# Fitting a nanobody to a charged helical surface

How can a binder cover nonpolar side chains while accommodating the charges around them? That is the problem at this site on a polyhydroxyalkanoic acid system family protein from Ferrimonas balearica, where helices mix leucines and alanines with acids, arginines and glutamines.

Target sequence: MGSIHIERSHDLSVAELDALVSDLSGQLAREYQLRVQRRGDMVHFSRNGARGTLLPGPSHLVITLELGFLLRPFRDGIHQAIERQLDALLG

Starting nanobody: QVQLQESGGGLVQAGGSLRLSCAASGSILSIYPMTWYRQAPGKQREWVATMFSSGDIKYASSVEGRFTLSRDNAKNTVYLQMNSLKPEDTAVYYCNLLRIFSDYWGQGTQVTVSS

The two are predicted to dock like this:
């Protein structure tokens, strides 16, 4: 499976959530060379071989990433890296 | 290659104050979040506070109201002002620059609060 799905509860304020979304999106863009587009509440990520979203909510956030054939072997590493980032950003 | 150096630790009586510094090599504080952790002997590492690259700050409930983060981008340094210190605040304090592939950590600075 080339799917990553991460759901996290949080107690962030609106300002803190915006800051987290900006930092996480920026790092994902830089580290995985993803194009980032905000559409309403949702952040969309794309590159050749990967697509995903970050949906921030008032008490939780959801990250999904779908990996194409060539990136699927890296799925677990990518999943763990994002989890580690969220652990640090959420406290 | 980023290097982080904590300083400002020491021995202080309960109710006292200390100011910790975390100096980074390079102009990276506006790009990456900076986090303070602490670890007391025999305990797991505890998150203390995060400054997002935007400058927004989140504190652990155990320190909120007593500790204050600030940064000086010209000096590439983050400060942790610790007031109303308690013996429970005794720990080695670490700063951390958070990156997805690799974190950068300082070597830590000891804070000891005597009763």

Every structure here is predicted, and every binding outcome is computed from those structures, not measured. Numbering is sequential along each chain. Each trial mutates the nanobody and is compared with the baseline, the best design so far.

## Trial 1: Pro33 to Asn, Phe101 to Asn

Q: What happens when amides replace rings in CDR1 and CDR3?

A: Predicted affinity falls sharply. In the baseline, Pro33 rests against target Asp23 and Leu89, and Phe101 against target Glu31 and Tyr32. The variant cannot be placed reliably, so lost nonpolar packing is only a plausible explanation.

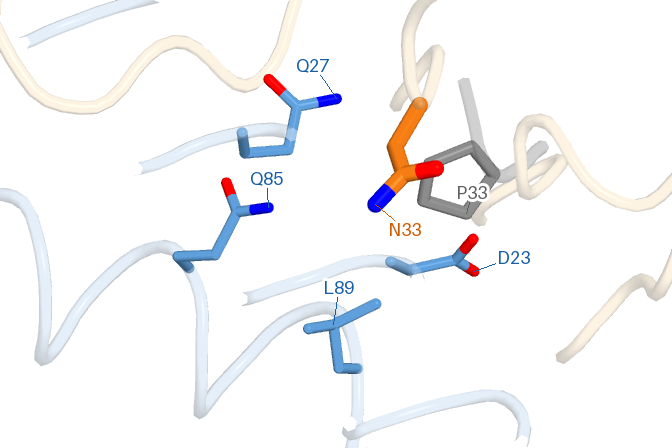
Pro33 to Asn, with the old side chain gray, the new one orange, and target Asp23, Gln27, Gln85 and Leu89 blue. These views use one predicted model apiece and draw its polar contacts as dashes; the text counts only contacts that most of the models share.

## Trial 2: Leu98 to Tyr, Ser102 to Thr

Q: How do two larger CDR3 side chains fare?

A: The variant is far less likely to bind, by the model, and its position is uncertain. Leu98 lies against target Gln85, Ala88 and Leu89, where tyrosine may not fit. Ser102 only grazes target Arg84.

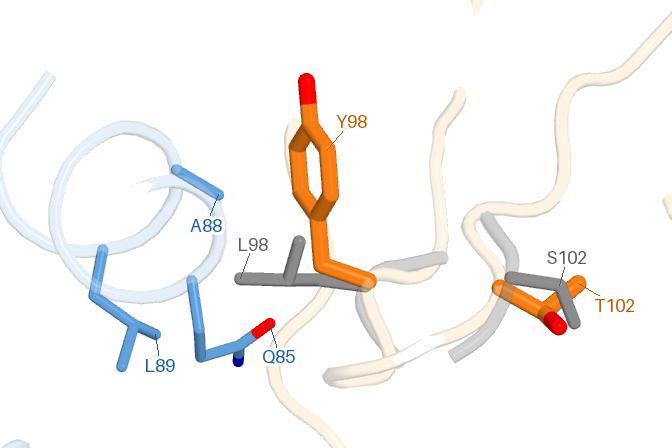
Leu98 to Tyr and Ser102 to Thr, with target Gln85, Ala88 and Leu89.

## Trial 3: Arg99 to Thr, Ile100 to Val

Q: What does shortening these CDR3 neighbours do?

A: It is expected to hurt greatly, and no dependable complex emerges. Threonine cannot reproduce Arg99's salt bridge to target Glu31. Valine probably covers less of the patch under Ile100, which includes target Leu28 and Tyr32.

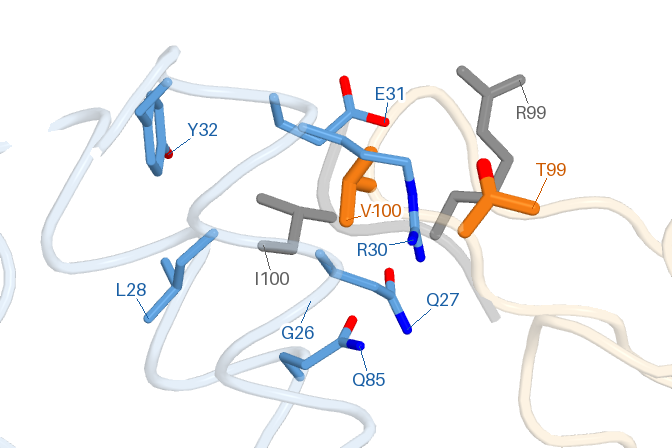
Arg99 to Thr and Ile100 to Val, overlaid on the baseline pose near target Leu28, Glu31 and Tyr32.

## Trial 4: Asp56 to Val, Ser102 to Glu

Q: What if CDR2 loses an acid and CDR3 gains one?

A: Predicted affinity is much higher, and both mutations enter the baseline. Val56 keeps aspartate's contact with target Ala19 and adds target Glu16, suggesting better packing and less charge repulsion. Glu102, like serine, only brushes target Arg84. The gain comes despite Lys58 losing its salt bridge to target Asp11.

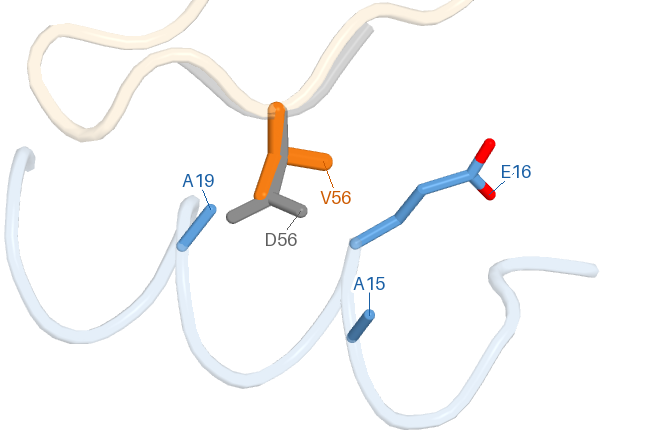
Asp56 to Val, with target Ala15, Glu16 and Ala19.

## Trial 5: Tyr32 to Thr, Pro33 to Thr

Q: How do two threonines in CDR1 compare?

A: The variant is predicted to bind more weakly. Thr33 keeps proline's contact with target Leu89 and hydrogen-bonds to target Asp23. However, target Gln27 loses both the tyrosine's packing and a backbone hydrogen bond from binder Ile100, which may outweigh the new bond.

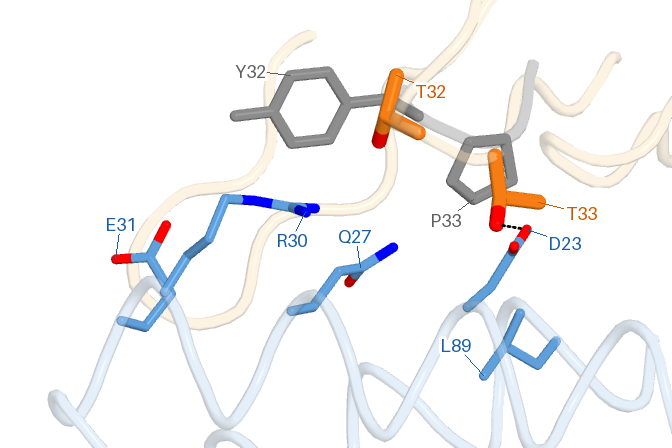
Tyr32 to Thr and Pro33 to Thr, with target Asp23, Gln27 and Leu89.

## Trial 6: Ser54 to Pro, Val56 to Asp, Ile100 to Pro, Glu102 to Pro

Q: What follows when prolines enter CDR2 and CDR3, and Asp56 returns?

A: Predicted affinity is far lower, with no trustworthy placement. Ile100 makes backbone hydrogen bonds to target Gln27 and Arg84, which proline, rigid and lacking an amide hydrogen, could disrupt. The other mutations may contribute.

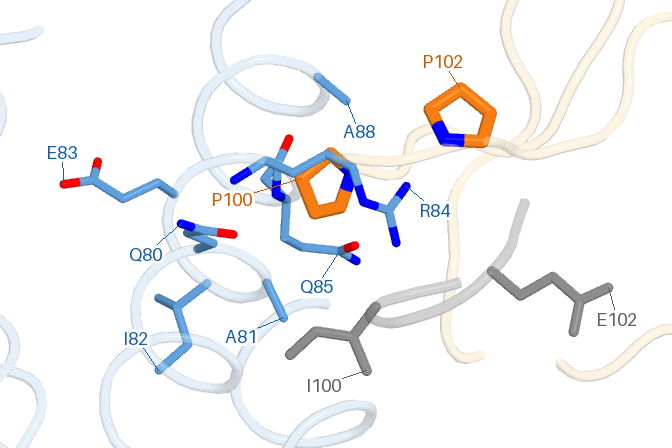
Ile100 to Pro and Glu102 to Pro, overlaid on the baseline pose near target Ala81, Arg84 and Gln85.

## Trial 7: Phe52 to Leu, Ile100 to Leu

Q: How does leucine serve at these CDR2 and CDR3 positions?

A: Predicted affinity falls steeply. Leu52 retains target Ala19 and Asp23 but loses the ring's contacts with target Leu20 and Leu89, a plausible cost. Leu100 trades target Ala81 for Ile82 and loses the backbone bond to target Gln27.

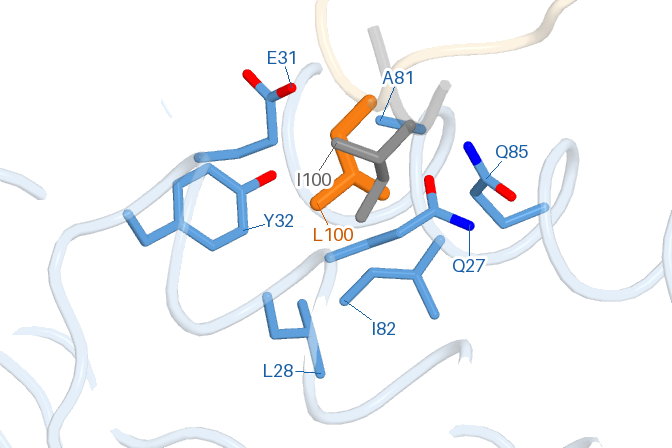
Ile100 to Leu, with target Gln27, Leu28, Ala81 and Ile82.

## Trial 8: Ile31 to Asp, Ser53 to Arg, Val56 to Ile, Arg99 to His

Q: What comes of changing charges in all three loops?

A: Predicted affinity is about the same, so the baseline stays. Arg53 forms a salt bridge with target Asp23, serine's hydrogen-bond partner, while His99 gives up the bridge to target Glu31. Ile56 adds target Ala15, and Asp31 remains peripheral. Gains and losses may cancel.

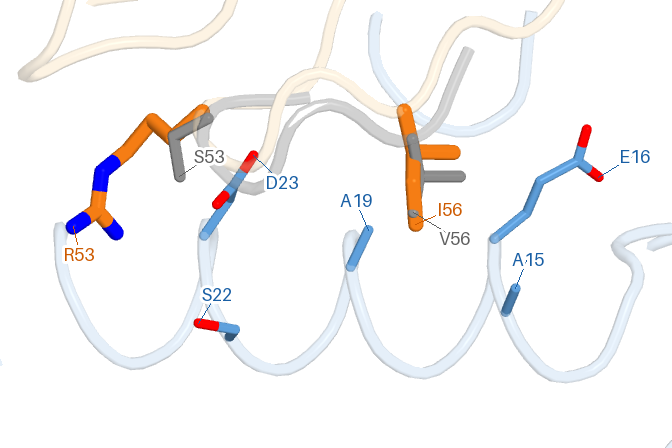
Ser53 to Arg and Val56 to Ile, with target Ala15, Glu16, Ala19 and Asp23.

## Trial 9: Tyr32 to Asp, Ile100 to Phe

Q: What do an acid in CDR1 and another ring in CDR3 bring?

A: Predicted affinity rises, and both join the baseline. Asp32 exchanges packing against target Gln27 for a salt bridge to target Arg30. Phe100 loses isoleucine's backbone bonds but extends its packing to target Gln27, Tyr32 and Ile82. Either gain could offset Arg99's lost bridge to target Glu31.

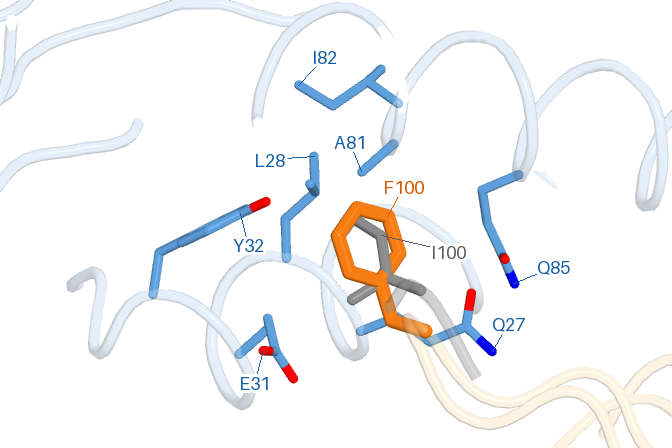
Ile100 to Phe, with target Leu28, Tyr32, Ala81 and Ile82.

## Trial 10: Val56 to Asp, Phe100 to Ile

Q: What if these two positions revert to their starting residues?

A: The design is predicted to bind much more weakly. Asp56 loses contact with target Glu16, and Ile100 with target Ile82 and Gln85. Binder Asp32 is still present but apparently cannot compensate.

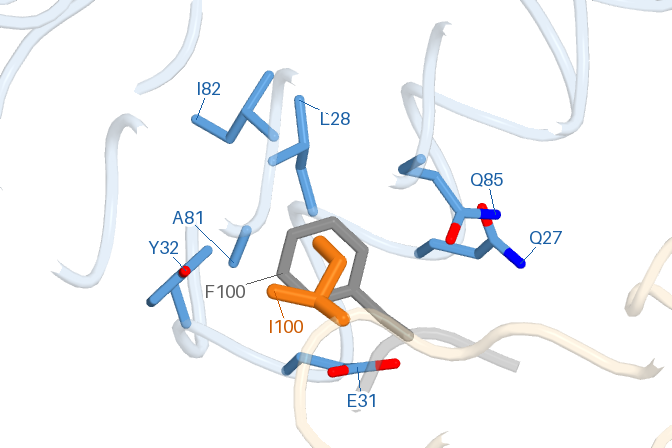
Phe100 to Ile, with target Leu28, Ile82 and Gln85.

## Trial 11: Asp32 to Ser, Val56 to Gln

Q: How do neutral polar residues fare in CDR1 and CDR2?

A: They are expected to hurt. Ser32 has no stable partner, whereas aspartate pairs with target Arg30. Gln56 keeps valine's contacts and adds target Ala15, so the missing salt bridge is a likely cause, though glutamine's polarity could also matter.

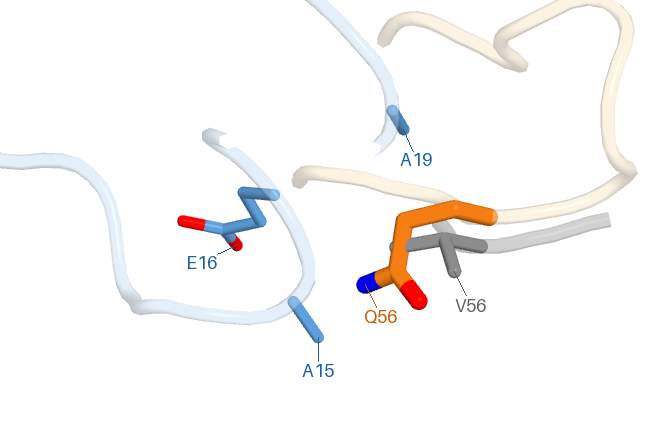
Val56 to Gln, with target Ala15, Glu16 and Ala19.

## Trial 12: Val56 to Asp, Phe100 to Val

Q: What happens with an acid in CDR2 and a smaller hydrophobic residue in CDR3?

A: By the model, binding is far less likely, and the geometry is unresolved. Valine probably cannot span target Leu28, Tyr32 and Ile82 as phenylalanine does, while Asp56 may repel target Glu16.

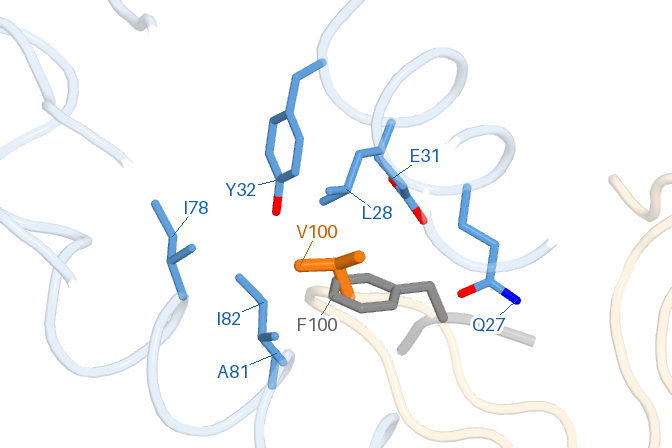
Phe100 to Val, with target Leu28, Tyr32 and Ile82.

## Trial 13: Val56 to Phe, Phe100 to Asn

Q: What if CDR2 gains a ring while CDR3 swaps one for an amide?

A: Predicted affinity is much lower, and the new contacts cannot be assigned. Asparagine seems ill suited to the nonpolar patch around target Leu28 and Ile82. The effect of Phe56 cannot be separated out.

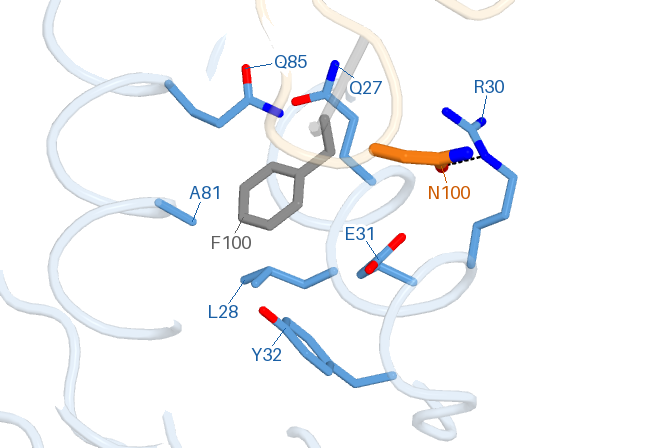
Phe100 to Asn, with target Leu28, Glu31 and Tyr32.

## Trial 14: Leu98 to Phe, Phe100 to Val

Q: What does moving the ring along CDR3 do?

A: It is expected to hurt badly. Phe98 keeps leucine's contacts and adds target Gln85, but Val100 no longer reaches target Glu31, Tyr32, Ile82 or Gln85. Bulk at binder position 98 apparently cannot replace bulk at 100.

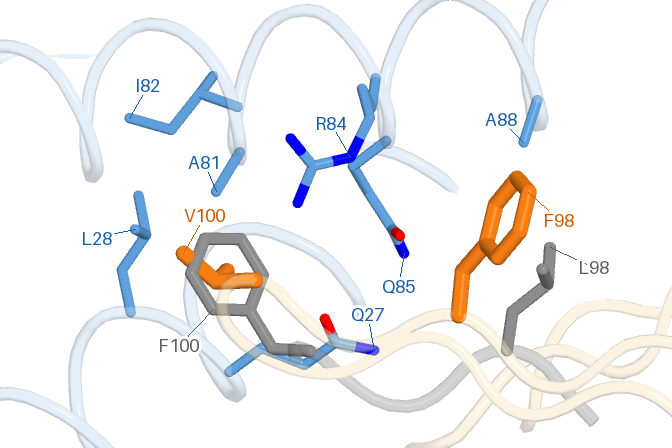
Leu98 to Phe and Phe100 to Val, with target Leu28, Gln85 and Ala88.

## Trial 15: Phe52 to Tyr, Lys58 to Tyr

Q: How do two tyrosines in CDR2 fare?

A: Predicted affinity falls a long way, leaving no credible bound arrangement. Phe52 touches target Leu20 and Leu89, where a hydroxyl might lack a partner. Replacing Lys58 also removes a positive charge beside target Glu16.

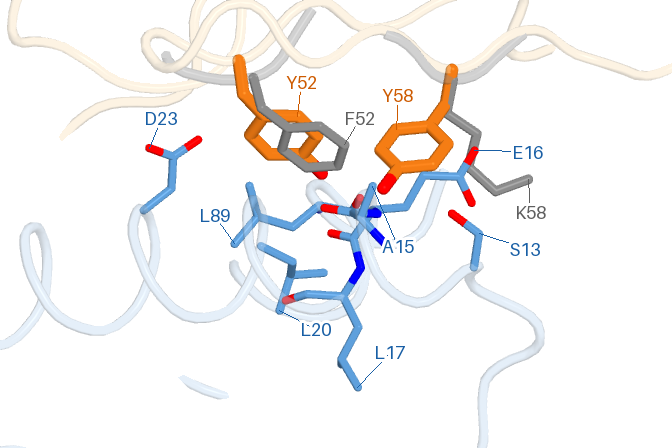
Phe52 to Tyr and Lys58 to Tyr, overlaid on the baseline pose near target Glu16, Leu20 and Leu89.

## Trial 16: Ser53 to Lys, Phe101 to Trp

Q: What follows from a positive charge in CDR2 and a larger ring in CDR3?

A: Predicted affinity is lower. Lys53 keeps the backbone bond to target Asp23 but loses serine's side-chain bond and forms no salt bridge. Trp101 retains phenylalanine's contacts and hydrogen-bonds to target Glu31. The lost bond or the added bulk could be responsible.

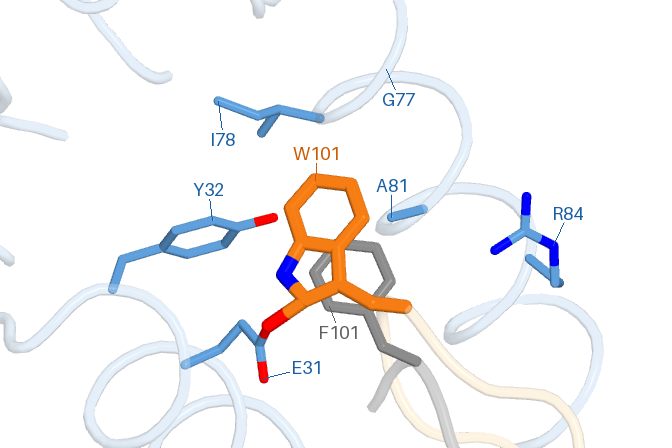
Phe101 to Trp, with target Glu31, Tyr32 and Ala81.

## Trial 17: Leu29 to Ile, Arg99 to Lys, Phe100 to Met, Phe101 to Leu

Q: What if both CDR3 phenylalanines give way to nonaromatic chains, alongside two conservative mutations?

A: The variant is predicted to bind more tightly and becomes the baseline. Met100 keeps all of phenylalanine's partners, and both it and Lys99 gain backbone hydrogen bonds to target Arg84. Methionine's flexibility may let the loop settle better. Leu101 keeps only target Glu31. Position 29 in CDR1 still makes no lasting contact, though nearby Ile31 gains a backbone bond to target Arg30.

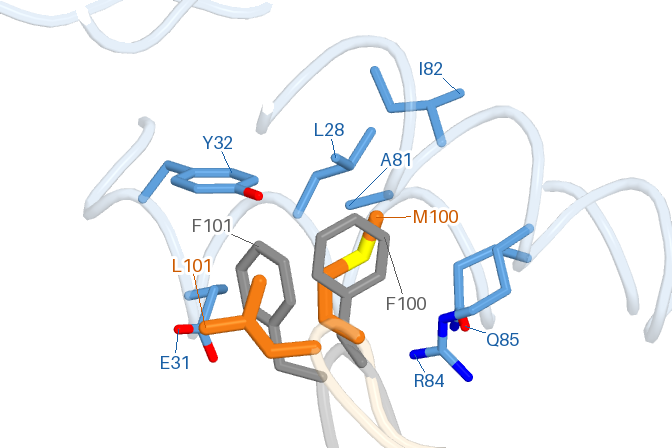
Phe100 to Met and Phe101 to Leu, with target Leu28, Glu31, Ile82 and Arg84.

## Trial 18: Val56 to Lys, Leu101 to Trp

Q: How do lysine in CDR2 and tryptophan in CDR3 compare?

A: Predicted affinity falls sharply. Lys56 adds target Ala15 but forms no salt bridge with target Glu16. Trp101 hydrogen-bonds to target Glu31 and adds target Tyr32, Gly77 and Ala81. These broader contacts do not explain the loss.

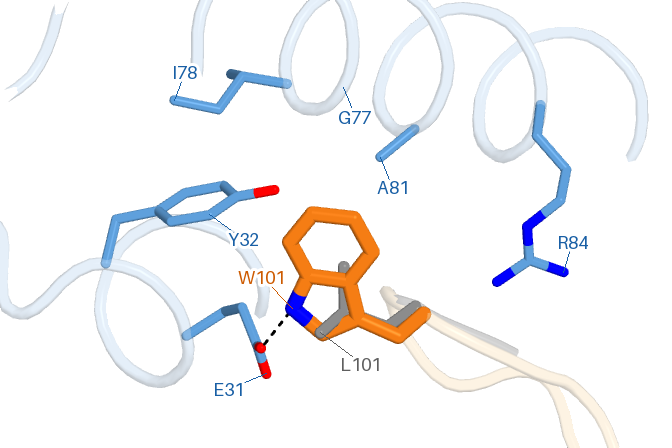
Leu101 to Trp, with target Glu31, Tyr32, Gly77 and Ala81.

## What this target wants from a binder

The best design comes from trial 17 and is predicted to bind far more tightly than the start. It carries the new residues Ile29, Asp32, Val56, Lys99, Met100, Leu101 and Glu102.

Final nanobody: QVQLQESGGGLVQAGGSLRLSCAASGSIISIDPMTWYRQAPGKQREWVATMFSSGVIKYASSVEGRFTLSRDNAKNTVYLQMNSLKPEDTAVYYCNLLKMLEDYWGQGTQVTVSS

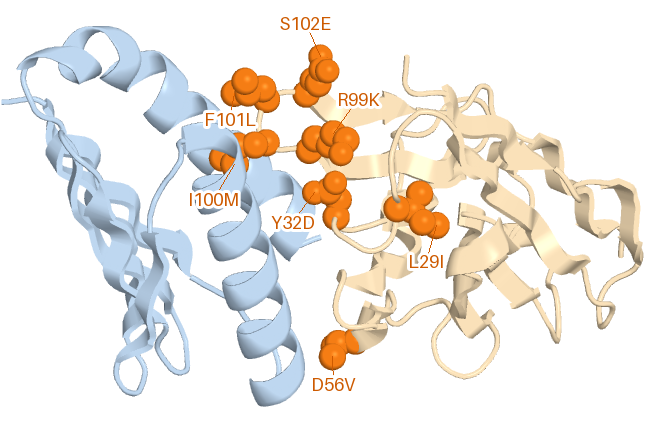
The final complex, with the target pale blue, the binder pale orange, and side chains that differ from the start as orange spheres.

Because mutations come in groups, each positional preference is an inference. The predictions favor methionine or phenylalanine at binder position 100, reaching target Leu28, Tyr32 and Ile82. They also favor keeping binder Pro33, Phe52 and Leu98 around target Leu89, with valine or perhaps isoleucine at binder position 56.

Around this nonpolar packing, the favored polar links join binder Asp32 to target Arg30, binder Ser53 to target Asp23, and the CDR3 backbone to target Gln27 and Arg84. On the binder, the predictions disfavor combinations with valine, asparagine or proline at 100, a charge at 56, an aromatic ring at 98, leucine or tyrosine at 52, or tryptophan at 101.